Biochemist: What is the target, and where does the binder sit?

Structural biologist: It is a bacterial DNA-binding response regulator, possibly just one domain. The binder, a nanobody, covers a patch of helices and adjoining loops. All structures and outcomes here are computed, with no experimental test behind them.

Biochemist: Here are the sequences, each numbered sequentially rather than by an antibody scheme.

Target: MRKQIRLLIVDDSPGYSELLKDSSDIWNEYYEVLVTHVATASEAVHQIAAGGAHVVMVDAHLSCINTLEFVKEVSCSSLPIVVMSEGCSTELDVTVREWGAADYIAKTADPDEVENTLMRLAELSTDTLHVH

Starting nanobody: QVQLVETGGGLVQAGGSLRLSCVASGGVSSIVIIGWFRQAPGKERDFVAGISWKRGGTYYQDSVKGRFTISRDNAKNTVYLQMNSLKPEDTAVYYCKALDGDSRRPFSQSHVWGRGTLVTVSS

In silico complex, binder last:
Amino acid sequence: MRKQIRLLIVDDSPGYSELLKDSSDIWNEYYEVLVTHVATASEAVHQIAAGGAHVVMVDAHLSCINTLEFVKEVSCSSLPIVVMSEGCSTELDVTVREWGAADYIAKTADPDEVENTLMRLAELSTDTLHVH
Amino acid sequence: QVQLVETGGGLVQAGGSLRLSCVASGGVSSIVIIGWFRQAPGKERDFVAGISWKRGGTYYQDSVKGRFTISRDNAKNTVYLQMNSLKPEDTAVYYCKALDGDSRRPFSQSHVWGRGTLVTVSS
């Protein structure tokens, strides 16, 4: 039975989440990835508080709330936050990690980058570091 | 483990006010978010408001924004829901819920519910 990963996308529009849903059918030899999209931070907190998210991907430039404040408010080791943006930016990458984000992904990147990030996080959740 | 107890429910007339309390005990240092949910008869449990445990950021369902205020008293490990301008449609059992991040591993979340407290708003 595949382990389920609940991915919450916080983005003003559903377009990127639709792409990820389509791509996740191809990714999923080892995990079932369930993609949920919300447009606002309040909807996101609703889903998080209801137990609907293992990992959150949030757009760096939400129209209704400052993404920095959101990341600082909700991030923790058991709920990794990944920040995404429409362009590649080394400065933003460094900045969001200082905010407490677990990772940074450019939205123009191949959806396989998202899969790689999810697989890395899933491997950490099953951590069996017996040999170190 | 975190434990939650709600108090403060009761009967109130429309337009009135009521303050709910959610007292957290046990391993409270690992709480990430406390949320209030409500369940009206025959309905699913709905989100009302949430507060970040560490920084105190607040989040509201649109239907209660401007009328309800969520807050935290750090010294008492208590989260409050101040409900003003109450309407009959606010009648429900109110539950607090904690997201407990007491795990070093991603995806290993614990969710804890209180028992609920009844709020009845009469016309």

What happens when the nanobody's Lys97 goes to Leu?

Structural biologist: The model makes binding far less likely and cannot place the variant reliably. Lys97, in CDR3, hydrogen-bonds to the backbone of target Ala49 and Ala50, which a leucine side chain cannot do.

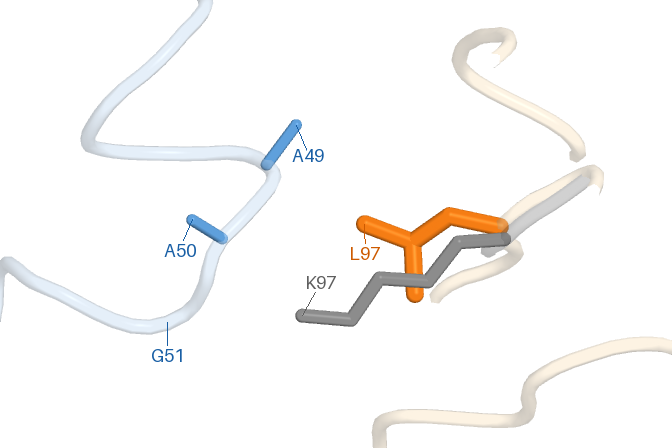
Lys97 to Leu, overlaid on the earlier pose near Ala49 and Ala50, with the old side chain gray, the new orange and target residues blue. In every panel, a dashed line is a polar contact in that particular model; the description keeps to bonds found in a majority of the models.

Biochemist: And Gly57 to Leu, in CDR2?

Structural biologist: That too is far less likely to bind, by the model, with no trustworthy pose. The glycine backbone hydrogen-bonds to target Glu73, and leucine may crowd that close approach.

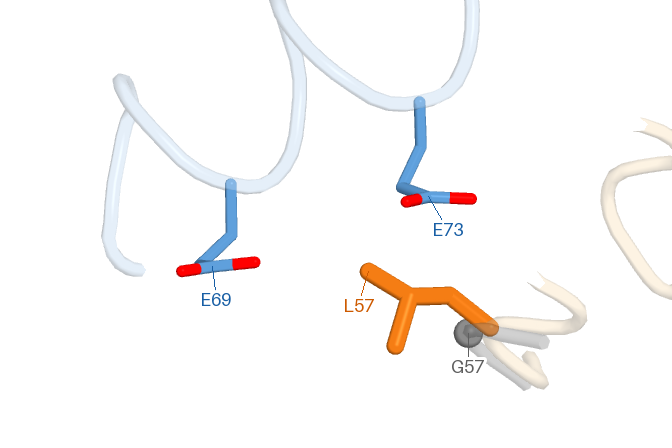
Gly57 to Leu, beside target Glu69 and Glu73.

Biochemist: What about Arg104 to Gly, in CDR3?

Structural biologist: Binding becomes far more likely in the model, making this the running best. Arginine only grazes target Ser77, and glycine grazes Ser77 and Ser78, so the contacts explain little. Shedding a bulky, charged side chain may help the loop settle.

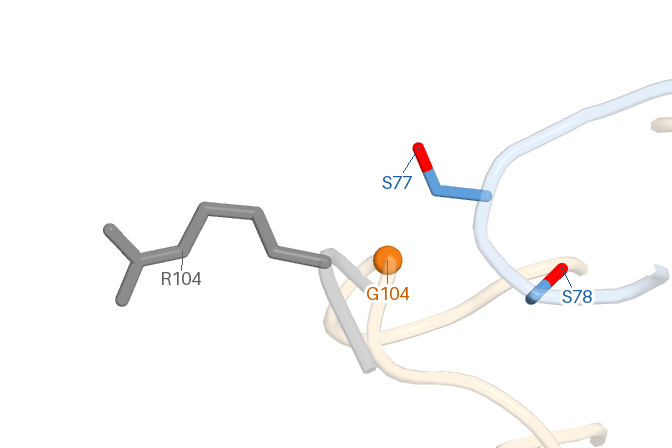
Arg104 to Gly, beside target Ser77 and Ser78.

Biochemist: From there, Ser103 to Gly with Arg105 to Tyr?

Structural biologist: The pair is more likely to bind, by the model, and is carried forward. Neither residue at 103 makes steady contact. Tyr105 keeps arginine's contact with target Ser125 and adds Asp127, while the neighbouring Gly104 backbone now hydrogen-bonds to target Ser77. Either mutation could be responsible.

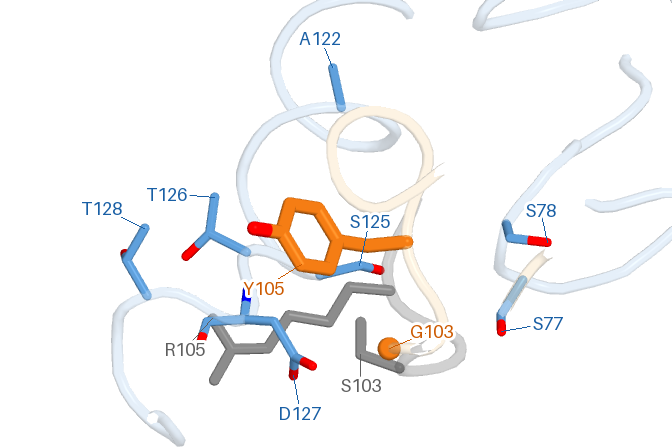
Ser103 to Gly and Arg105 to Tyr, near target Ser77, Ser125 and Asp127.

Biochemist: Next, Gly50 to Ala, Gly103 to Gln and Gly104 to Ser?

Structural biologist: The model finds this far less likely to bind than the running best. CDR2 position 50 still just brushes target Val45, and the backbone bond to target Ser77 passes from 104 to 103. Losing glycines may restrict the loops, but no single mutation is isolated.

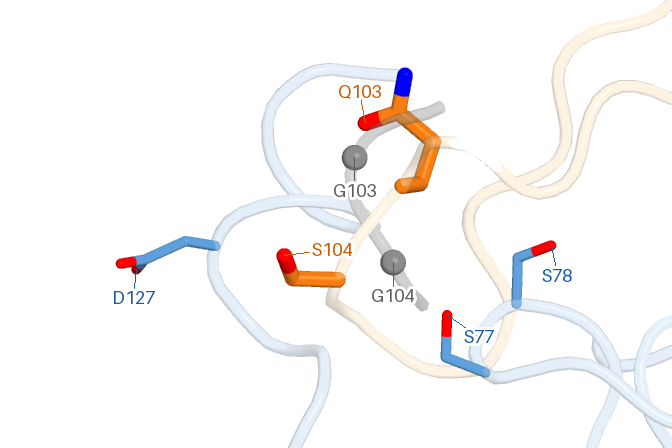
Gly103 to Gln and Gly104 to Ser, near target Ser77 and Ser78.

Biochemist: How about Asp100 to Leu, with Tyr105 back to Arg?

Structural biologist: Binding is less likely, by the model. Asp100 has no steady partner, and leucine only skims target Ser78. Arg105 retains target Ser125 but loses Asp127, and the nanobody's Ile33 leaves target Ile48.

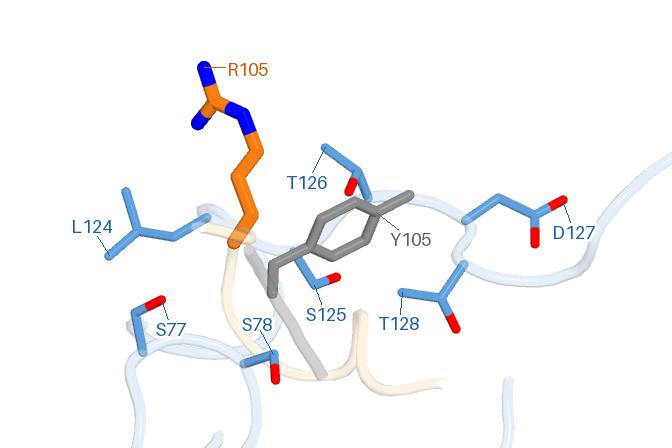
Tyr105 to Arg, near target Ser125 and Asp127.

Biochemist: And Tyr105 to Arg, Phe107 to Tyr and Gln109 to Arg?

Structural biologist: Together they are far less likely to bind, by the model, and the pose changes. Position 105 loses steady contact, and 107 leaves the target's Lys3, Gln4, His54 and Ala122 for Arg2, Asn28 and Glu29. Gln109's bonds to the backbone of target Ala53 and Ser78 give way to arginine salt bridges with target Asp112 and Glu115, which evidently do not compensate.

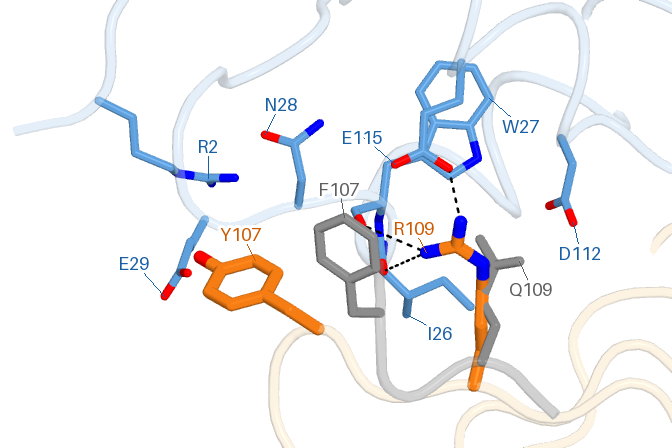
Phe107 to Tyr and Gln109 to Arg, with the old binder overlaid on the new pose near target Asn28, Asp112 and Glu115.

Biochemist: What does Arg55 to Gly do, in CDR2?

Structural biologist: It makes binding less likely in the model. Arginine sits near the like charge of target Lys72, but also rests against that residue and Glu73. Glycine hardly reaches Glu73, so the lost packing may outweigh the relieved repulsion.

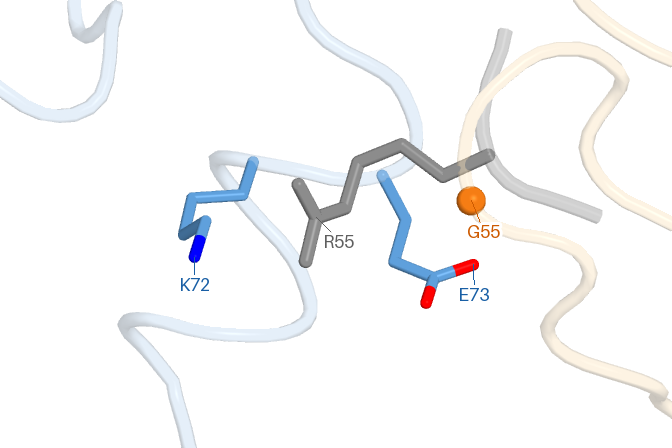
Arg55 to Gly, beside target Lys72 and Glu73.

Biochemist: Then Tyr59 to Ile, Lys97 to Leu and Gly103 to Lys?

Structural biologist: By the model, binding is far less likely, and no dependable pose emerges. The CDR2 tyrosine that covers target Ala41, Ser42 and Val45 is gone, while 103 has no steady contact to lose. The Lys97 mutation, damaging alone in an earlier round, could suffice.

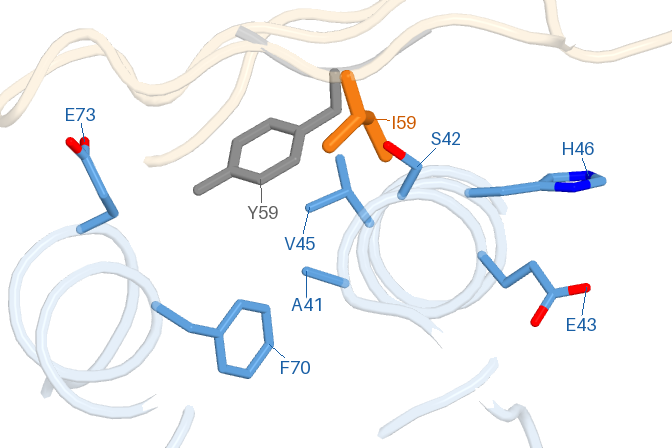
Tyr59 to Ile, overlaid on the earlier pose near target Ala41, Ser42 and Val45.

Biochemist: Ser52 to Thr, Leu99 to Ile and Phe107 to Leu?

Structural biologist: The result is about as likely to bind, by the model, and is not kept. Threonine preserves the hydrogen bond to target Glu73, and Ile99 gains contact with target Ala49. Leu107 holds target His54 and Ala122 but gives up Lys3 and Gln4. These conservative swaps seem tolerated together.

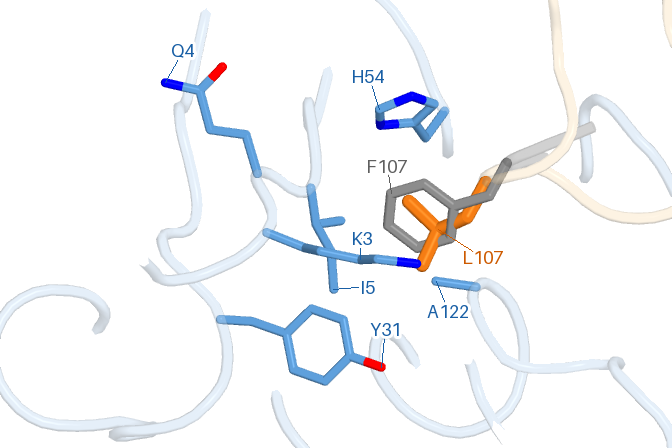
Phe107 to Leu, near target Lys3, Gln4, His54 and Ala122.

Biochemist: What of Ser52 to Pro, Arg55 to Gly and Gly57 to Ser?

Structural biologist: This combination is more likely to bind, by the model, and becomes the running best. Proline trades serine's hydrogen bond to target Glu73 for packing against Glu73 and Val74. Ser57 and the nanobody's Gly56 backbone now bond to Glu73. Gly55 again barely reaches it and hurts alone, so the gain probably depends on one or both companions.

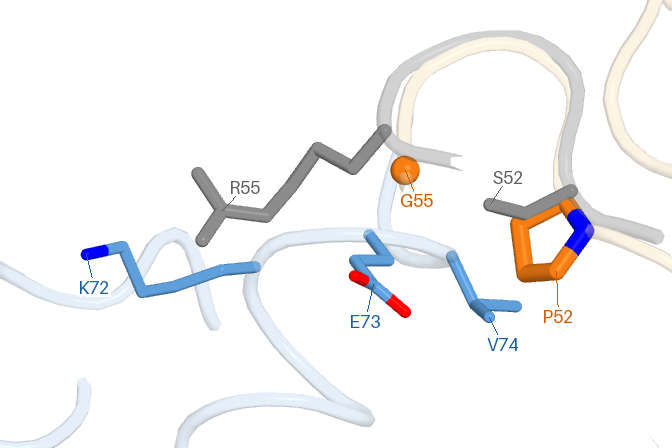
Ser52 to Pro and Arg55 to Gly, near target Lys72, Glu73 and Val74.

Biochemist: And Pro52 back to Ser, with Gln109 to Tyr?

Structural biologist: The model rates binding far less likely. Ser52 bonds to target Glu73 again, but its packing on Val74 goes, as does the Gly56 bond. Tyr109 lies against target Ala53, Ser78 and Leu79, yet loses glutamine's bond to the Ser78 backbone. Either change could matter.

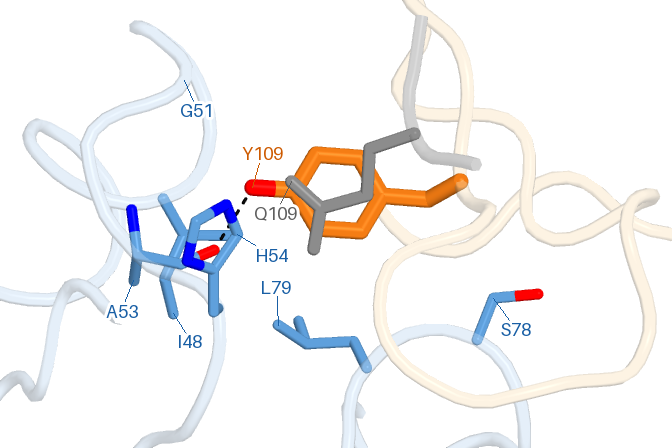
Gln109 to Tyr, near target Ala53, Ser78 and Leu79.

Biochemist: Tyr59 to Asn, Tyr105 to Phe and Phe107 to Ile?

Structural biologist: These are far less likely to bind, by the model, which finds no convincing placement. The original rings touch the target around Val45, Ser125 and His54, respectively. Removing those at 59 and 107 may weaken both ends of the interface.

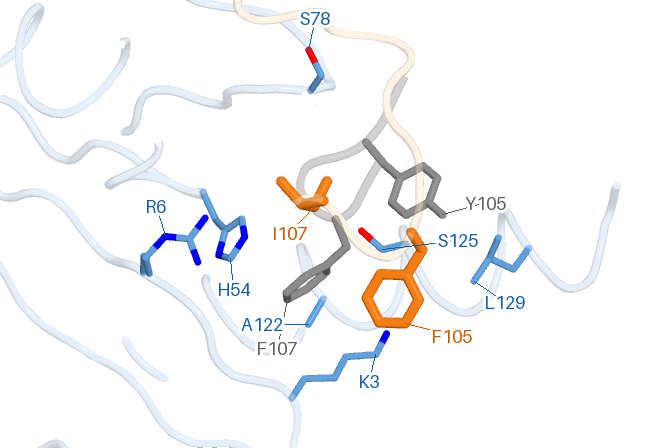
Tyr105 to Phe and Phe107 to Ile, overlaid on the earlier pose near target His54, Ala122 and Ser125.

Biochemist: How do Ser57 to Phe, Gly101 to Ser and Tyr105 to Glu fare?

Structural biologist: Binding is far less likely in the model. Phe57 lies against target Glu69 and Glu73, bonding to Glu73 through its backbone, while 101 still only grazes target Ser78. Glu105 loses tyrosine's firm contact with target Ser125. Bulk at 57 may again be unwelcome, though it is not isolated.

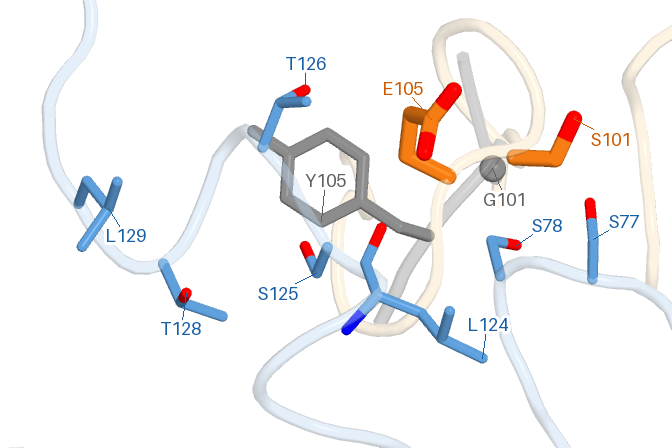
Gly101 to Ser and Tyr105 to Glu, near target Ser78 and Ser125.

Biochemist: Gly56 to Lys?

Structural biologist: The model sees essentially unchanged odds of binding, so glycine stays. The bond to target Glu73 comes from the backbone and survives, and lysine adds no salt bridge.

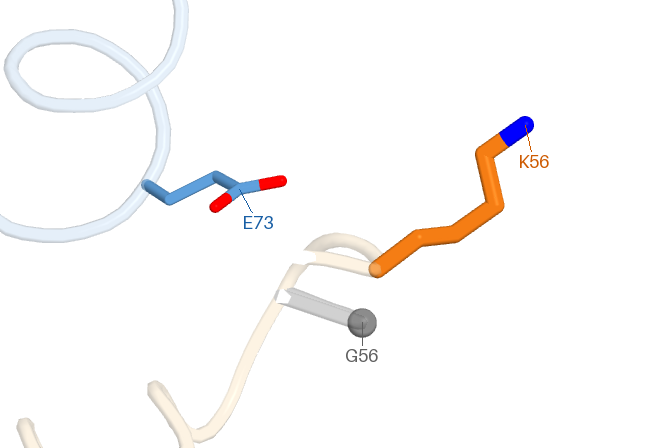
Gly56 to Lys, beside target Glu73.

Biochemist: Tyr59 to Thr?

Structural biologist: That is far less likely to bind, by the model. Threonine hydrogen-bonds to target Ser42 and touches Val45 and His46, but loses Ala41, and the nanobody's Phe37 leaves target Ala49. New polar contacts apparently cannot replace a broad ring on this helix.

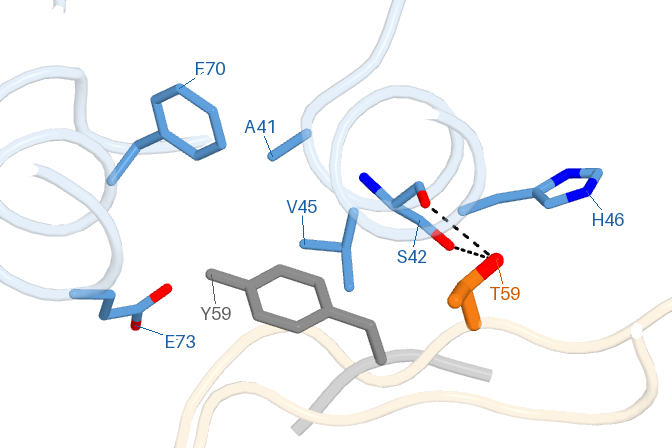
Tyr59 to Thr, near target Ala41, Ser42, Val45 and His46.

Biochemist: Pro52 to His, Lys54 to His and Tyr105 to Leu?

Structural biologist: By the model, they make binding far less likely, leaving the pose uncertain. At stake are proline's fit against target Glu73 and Val74, lysine's bond to the target's Ser75 backbone, and tyrosine's contact with target Ser125. The histidines may crowd CDR2.

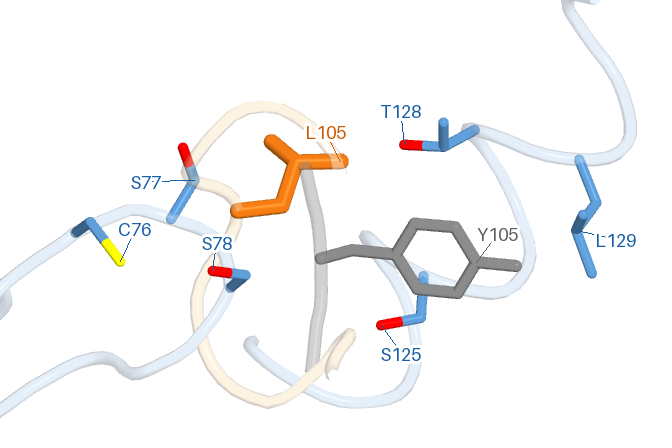
Tyr105 to Leu, overlaid on the earlier pose near target Ser78 and Ser125.

Biochemist: And Tyr105 to Ser alone?

Structural biologist: It is about equally likely to bind, by the model, and tyrosine stays. Contact with target Ser125 is exchanged for a backbone hydrogen bond to target Ser78, so the ring seems dispensable.

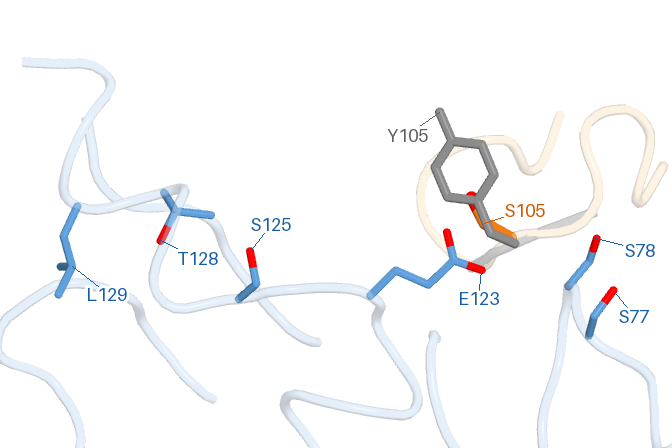
Tyr105 to Ser, near target Ser78 and Ser125.

Biochemist: Which design comes out best overall?

Structural biologist: The one carrying Ser52 to Pro, Arg55 to Gly, Gly57 to Ser, Ser103 to Gly, Arg104 to Gly and Arg105 to Tyr. By the model, it is far more likely to bind than the start, with a confidently predicted interface.

Final nanobody: QVQLVETGGGLVQAGGSLRLSCVASGGVSSIVIIGWFRQAPGKERDFVAGIPWKGGSTYYQDSVKGRFTISRDNAKNTVYLQMNSLKPEDTAVYYCKALDGDGGYPFSQSHVWGRGTLVTVSS

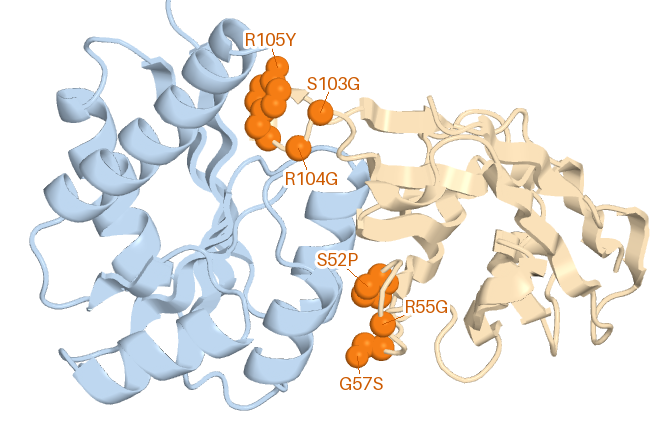
The final complex, target pale blue and binder pale orange, with side chains that differ from the start as orange spheres.

Biochemist: So what does this target want from a binder?

Structural biologist: The predictions favor nonpolar cover for the target helix spanning Ala41 to Ala50, supplied by the nanobody's Ile33, Phe37, Phe47 and especially Tyr59. They favor hydrogen-bond donors facing target backbone: Lys97 at Ala49 and, less certainly, Gln109 at Ala53 and Ser78. Around target Glu73 and Val74, they prefer a compact CDR2 combining Pro52, Gly55 and Ser57. In CDR3, they favor glycine at 104 and a hydrophobic residue at 107, against target His54 and Ala122. Nanobody positions 56 and 105 allow some variation. They argue against bulk at 57, shrinking Tyr59, and replacing Lys97 with a nonpolar side chain.